Reading the interface of a minibinder for a MobA/MobL family protein

The binder covers a broad surface of a bacterial MobA/MobL family protein: exposed strands, the helices beside them and neighboring loops. Its 78 residues include two strands that pair with the target's backbone and, between them in sequence, a helix that lies across the site. All structures and outcomes here are computed predictions, untested by experiment.

Target sequence: RKNSQLAREVELAIPRELAQDAARETVLNFVRENFVSRGMIADVAFHNLGGSNPHAHIMLSMRAITPDGFGEKVREWNDWTHAETWRGSWADHANRALA

Starting binder: QPWRIRDHADPDAEDDDPDDPDATQRRKVVRYLRNLFLAAYRSYGGRLPDREVLLLGPPRDIVEAALEAAEAEIRAAQ

Modelled complex:
Amino acid sequence: RKNSQLAREVELAIPRELAQDAARETVLNFVRENFVSRGMIADVAFHNLGGSNPHAHIMLSMRAITPDGFGEKVREWNDWTHAETWRGSWADHANRALA
Amino acid sequence: QPWRIRDHADPDAEDDDPDDPDATQRRKVVRYLRNLFLAAYRSYGGRLPDREVLLLGPPRDIVEAALEAAEAEIRAAQ
Repeated sequence: RKNSQLAREVELAIPRELAQDAARETVLNFVRENFVSRGMIADVAFHNLGGSNPHAHIMLSMRAITPDGFGEKVREWNDWTHAETWRGSWADHANRALA
Repeated sequence: QPWRIRDHADPDAEDDDPDDPDATQRRKVVRYLRNLFLAAYRSYGGRLPDREVLLLGPPRDIVEAALEAAEAEIRAAQ
């Protein structure tokens, strides 16, 4: 049931070549552009920045949140065909940061 | 680059009443976000210091209430 979904978690690897500040900003910009801009709330955690396997976990609300209640459901998250768009956006962000 | 997506179920989904007034809707959102932050805590291995919550605009007080509730539950479980 659509209302039984709490959240969607995205886990992504961060290129080891990025400095810690660049890694953080690249992930946060990806999240802002793709999810927060639509009203979603995102919990973003970074693991092993500066280590051998840096990565991020992103927990996303399934609906936009307003001061007075739930907003509209984001249709892209109801359709797995749009997951490829988000993967491509991440790759673009990461590649620009490495340039 | 490795990429994984996982869905998390809402343990409180069956408590919702569609005829609730606006104040009750706010409580449902706080409970929902509390559950989201708890799911994040449990999924990420329990450490939260290298973490950011991103949002647009004015629902900040709702987010703060939900964070406080989630943190209280985490502390009580320890």

Each mutant is made from the template, the best design so far, and compared with it. Substitutions are always in the binder.

Binder Y32, on the first helix, touches target L6, I65 and F70 and hydrogen-bonds to the target's backbone. What does Y32D do?

Prediction: The score hardly moves, and the template stays. D32 forms a salt bridge with target R63, which may offset the lost ring contacts.

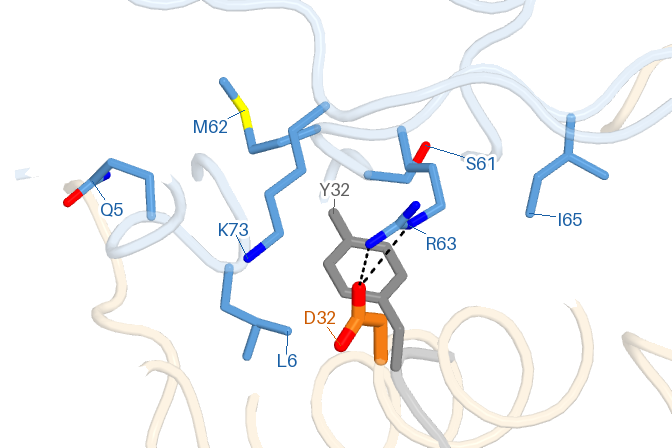
Y32D, with the old side chain gray, the new one orange and target residues, including L6, R63 and I65, blue. In every panel, a dashed line is a polar contact in that particular model; the description keeps to bonds found in a majority of the models.

On the same helix, Y44 rests against target A45 and H57 and hydrogen-bonds to the backbone of target D43. How does Y44N fare?

Prediction: It outperforms the template in silico and replaces it. N44 still touches target H57 and hydrogen-bonds to target H47, suggesting that a compact amide suits these histidines.

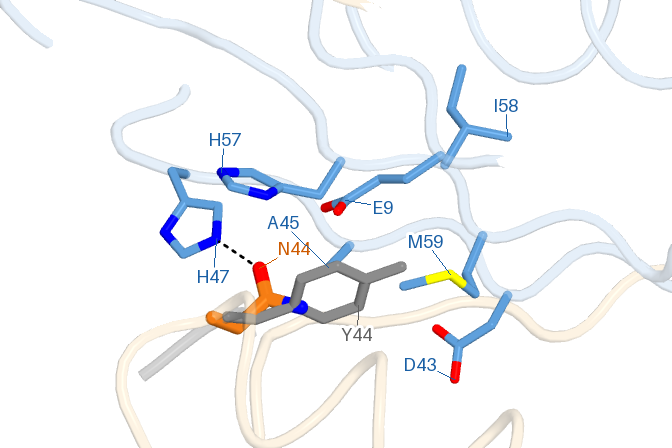
Y44N beside target D43, A45, H47 and H57.

Loop residue P2 makes a backbone hydrogen bond with target A13, while helical K28 grazes target F70. What follows from P2L+K28R?

Prediction: Predicted affinity falls sharply. L2 lies against target W86 and R87 without that bond, and R28 still grazes F70. A displaced binder tip may be responsible, though neither substitution is tested alone.

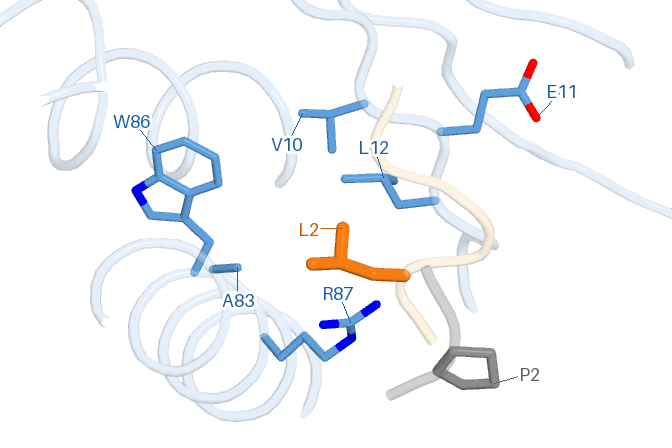
P2L near target W86 and R87, with the old binder overlaid on the new pose.

Helical L36 contacts target A7, M59 and S61, and loop residue L56 touches target S37. How does L36Y+L56P compare?

Prediction: The pair is computed to be favorable and is carried forward. Y36 keeps those neighbors and hydrogen-bonds to the backbone of target I41, D43 and M59, while P56 settles against target G39, M40 and I41. Either tyrosine's hydroxyl or the loop's new seating could explain the gain.

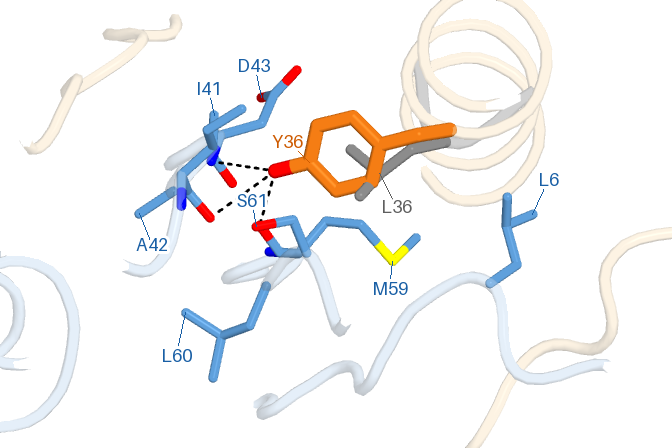
L36Y among target I41, D43, M59 and S61.

L54, on the second strand, nestles against target L28, V31 and V36. What happens with L54G?

Prediction: The mutant is far inferior by the score. Glycine keeps the backbone pairing with target A42, so the loss probably comes from uncovering the hydrophobic patch.

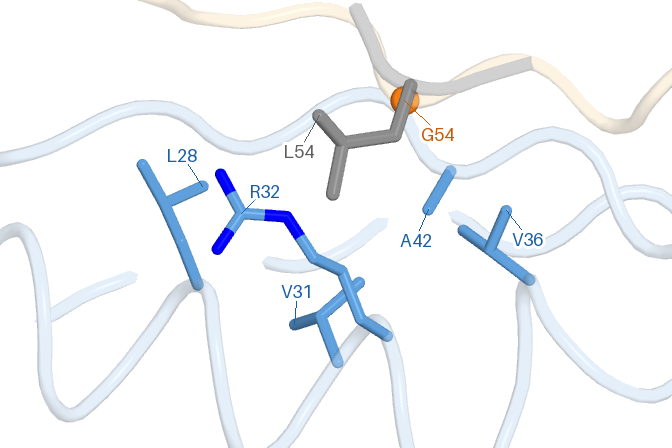
L54G facing target L28, V31, V36 and A42.

R4, on the first strand, forms a salt bridge with target E11, and Y32 hydrogen-bonds to the backbone of target L6, M62 and R63. What about R4Y+Y32L?

Prediction: It underperforms badly in silico. Y4 keeps its backbone pairing without the salt bridge, and L32 touches only target L6 and F70. Either loss of polar contacts could matter.

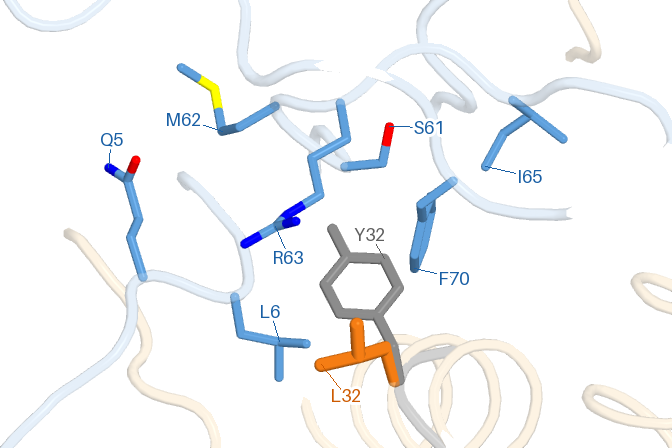
Y32L near target L6, M62, R63 and F70.

Loop residue P59 leans on target I65, T66 and P67. Does P59V change anything?

Prediction: Predicted affinity holds roughly steady, and the template is kept. Valine meets the same residues, so a small nonpolar side chain seems sufficient.

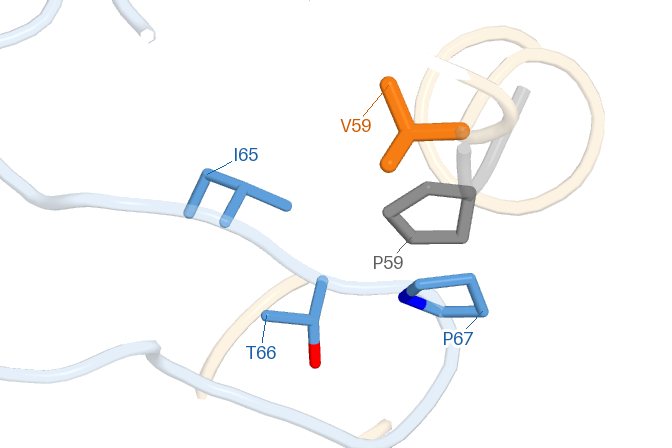
P59V beside target I65, T66 and P67.

Y32 spans target L6 and the loop around target R63, while P56 contacts target G39, M40 and I41. Where does Y32Q+P56V rank?

Prediction: It is computed to be strongly unfavorable. Q32 retains only target L6, and V56 shifts to target V36. Glutamine lacks the salt bridge that may have compensated in Y32D, but the valine could also contribute.

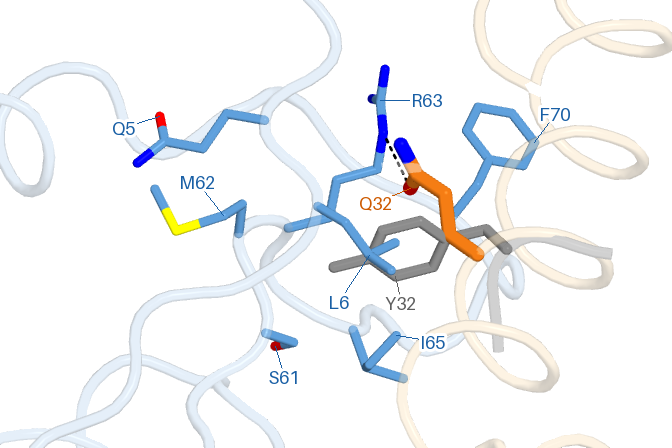
Y32Q near target L6, R63, I65 and F70.

L54 covers the hydrophobic patch of target L28, V31 and V36. What is the effect of L54E?

Prediction: The mutant is about level by the score, so leucine stays. E54 keeps the backbone pairing, still reaches target L28 and forms a salt bridge with target R32, which plausibly makes up for reduced hydrophobic contact.

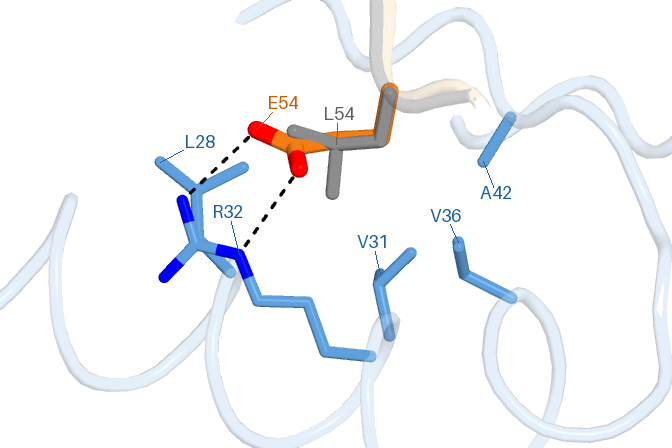
L54E with target L28, R32 and A42.

H8, on the first strand, touches target L6, A7 and M59 and hydrogen-bonds to target E9, while loop residue E14 has no steady partner. How does H8M+E14W do?

Prediction: Predicted affinity falls steeply. M8 keeps its backbone pairing and target M59 but loses the bond to E9. W14 lies against target R63 and F70, and binder D16 loses its salt bridge to R63. Either disruption may be costly.

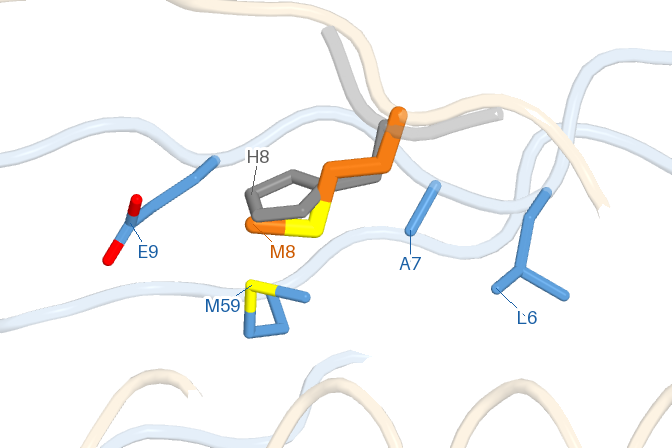
H8M among target L6, A7, E9 and M59.

Helical Q25 only brushes target D68 and G69. Does Q25T matter?

Prediction: It underperforms in silico. T25 has no steady target contact, and so small a change in contacts does not readily explain the result.

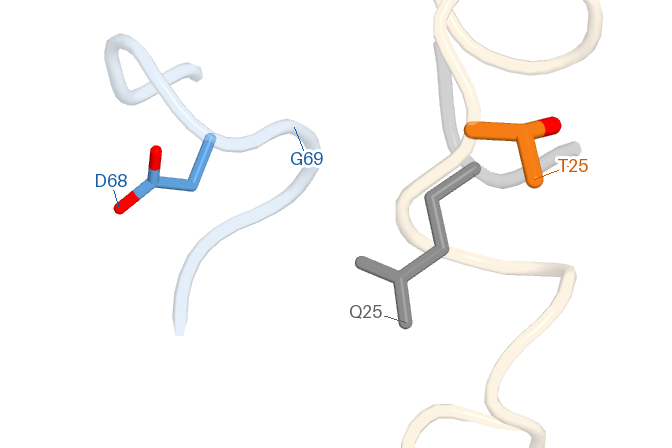
Q25T near target D68 and G69.

I5, on the first strand, sits against target R8, W80, A83 and W86. What comes of I5Y?

Prediction: The substitution is computed to be about neutral and is not kept. Y5 trades target R8 for V10 and retains the rest, suggesting room for a ring but little reward.

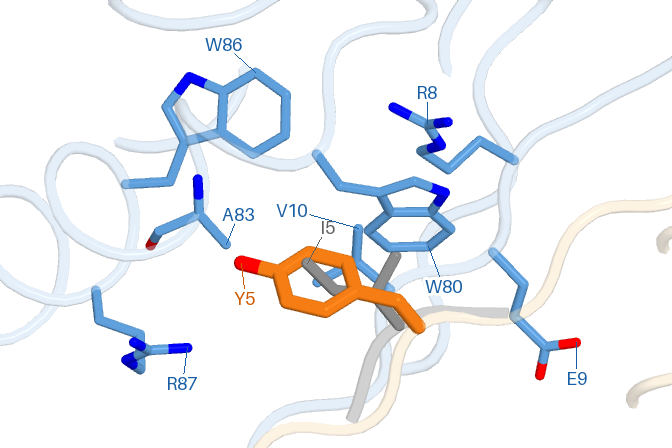
I5Y among target R8, V10, W80 and W86.

Helical F37 skims target D43, while L54 contacts target L28, V31 and V36 and pairs with target A42. What does F37G+L54D bring?

Prediction: By the score, it is greatly inferior. D54 touches only target V36, and backbone bonds to target A42 and F46 disappear. Aspartate may be too short to imitate glutamate, and glycine may also loosen the helix.

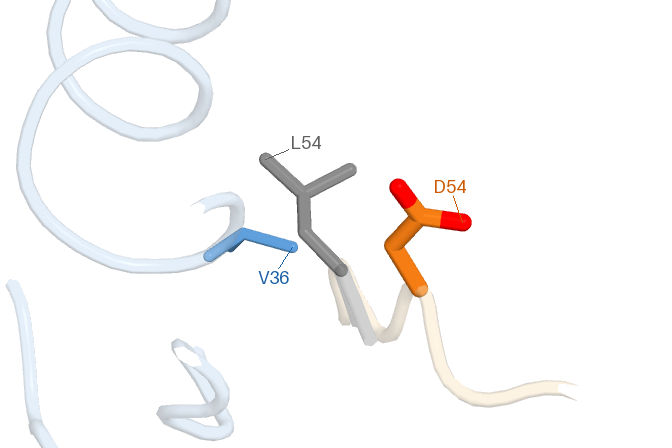
L54D near target V36, with the old binder overlaid on the new pose.

W3, on the first strand, fills a pocket lined by target V10, L12, F30, W86, R87 and W90, and L54 reaches target L28, V31 and V36. How does W3F+L54V perform?

Prediction: The pair is computed to be unfavorable. F3 meets the same pocket residues, while V54 loses target L28 and V31. Smaller side chains probably fill one or both sites less well.

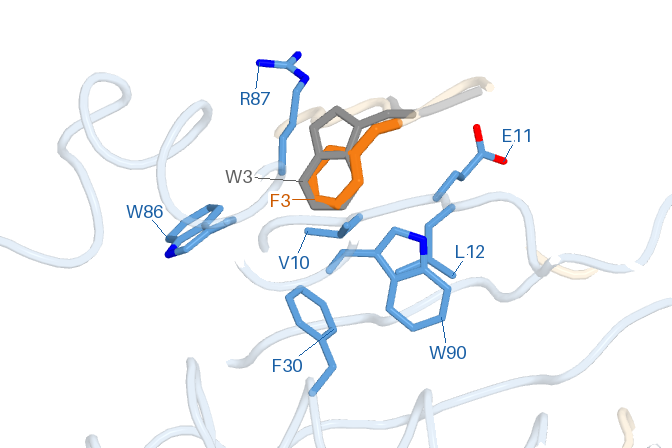
W3F among target V10, L12, F30, W86 and W90.

D7, on the first strand, forms a salt bridge with target R8, and helical A39 lightly touches target L6 and M59. What results from D7Y+A39W?

Prediction: It underperforms by a wide margin in silico. Y7 contacts target Q5, R8 and W80, and W39 presses on target L6 and M59. The added bulk apparently cannot repay losing the salt bridge and the hydrogen bond from binder S43 to target E9.

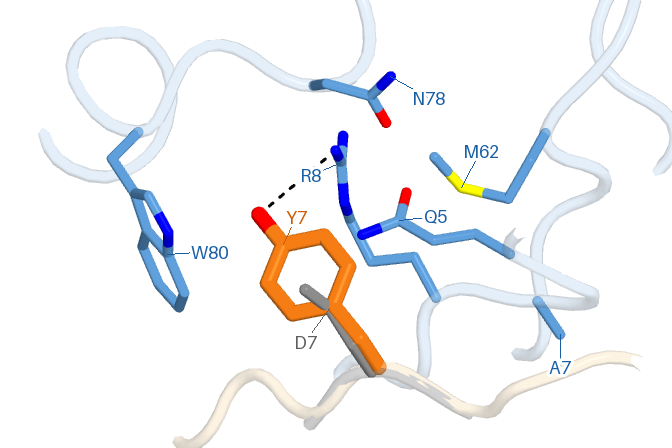
D7Y beside target Q5, R8 and W80.

P2 touches and hydrogen-bonds to target A13, and P56 rests on target G39, M40 and I41. What does P2Y+P56G do?

Prediction: Predicted affinity rises, and this mutant becomes the template. Y2 keeps the backbone bond, touches target L12 and hydrogen-bonds to target E11. G56 makes little contact, but binder P58 now meets target I41 and I65. The gain could come from the tyrosine or from a more flexible loop.

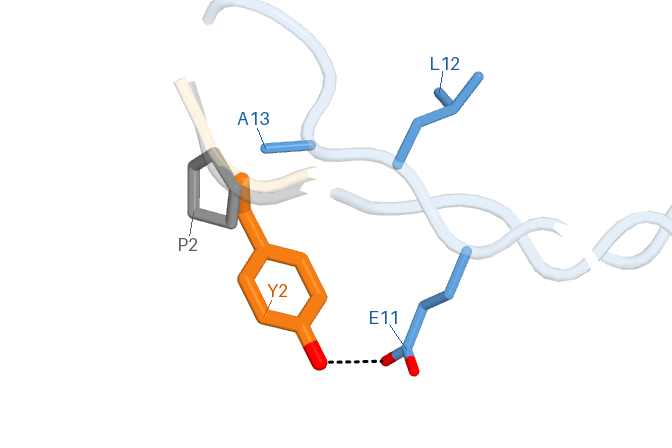
P2Y beside target E11, L12 and A13.

Y2 engages target E11, L12 and A13, while D22, on the first helix, has no steady target contact. How does Y2P+D22P compare?

Prediction: It performs about equally in silico, leaving the template in place. P2 holds only target A13, and P22 makes no steady contact. This hints that the preceding gain owes more to P56G than to P2Y, although D22P clouds the comparison.

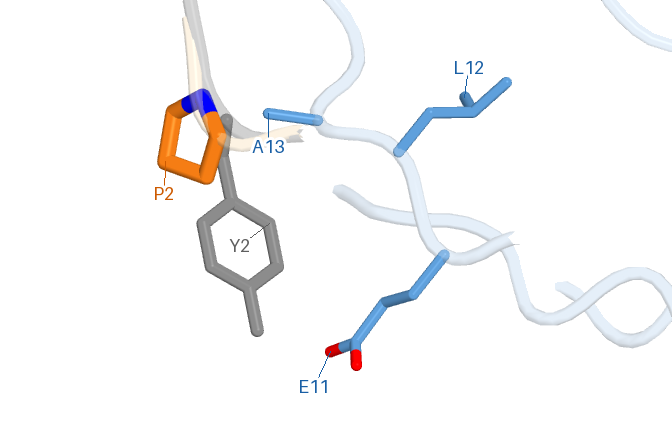
Y2P beside target E11, L12 and A13.

The best design of the series carries P2Y+L36Y+Y44N+L56G relative to the start. It is far superior by the score, and its interface is predicted with confidence.

Final binder: QYWRIRDHADPDAEDDDPDDPDATQRRKVVRYLRNYFLAAYRSNGGRLPDREVLLGGPPRDIVEAALEAAEAEIRAAQ

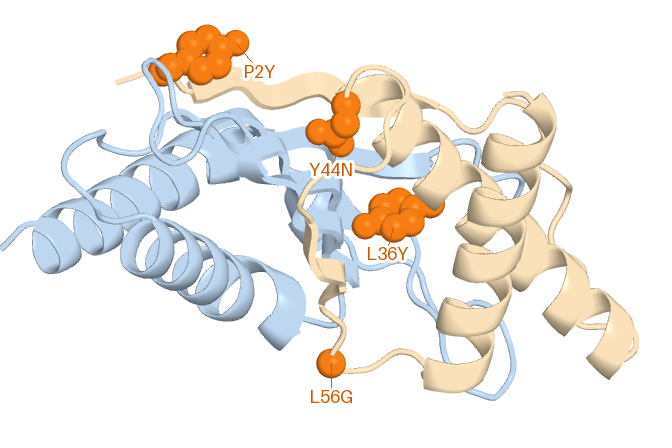
The final complex, with the target pale blue, the binder pale orange and side chains that differ from the start as orange spheres.

The predictions favor a binder that pairs its backbone with two target stretches, L6 to A13 and A42 to F46. On the first strand, they favor a large aromatic at position 3, isoleucine or tyrosine at 5, and polar partners for the target's charges: binder R4 near target E11, binder R6 and H8 at target E9, and binder D7 at target R8.

On the binder's helix, the favored arrangement has tyrosines at 32 and 36 that reach the target's backbone, and a compact amide at 44 beside the target's histidines. Aspartate is tolerated at 32, where it finds target R63. Position 54 appears to need a side chain long enough to reach target L28, as leucine and glutamate do. In the following loop, glycine at 56 accompanies the best result, and proline or valine serves at 59.

The predictions disfavor glycine at 54 and threonine at 25. Less certainly, because the evidence comes from paired substitutions, they also disfavor other short side chains at 54, broken backbone pairing, and nonpolar bulk gained at the expense of salt bridges and hydrogen bonds.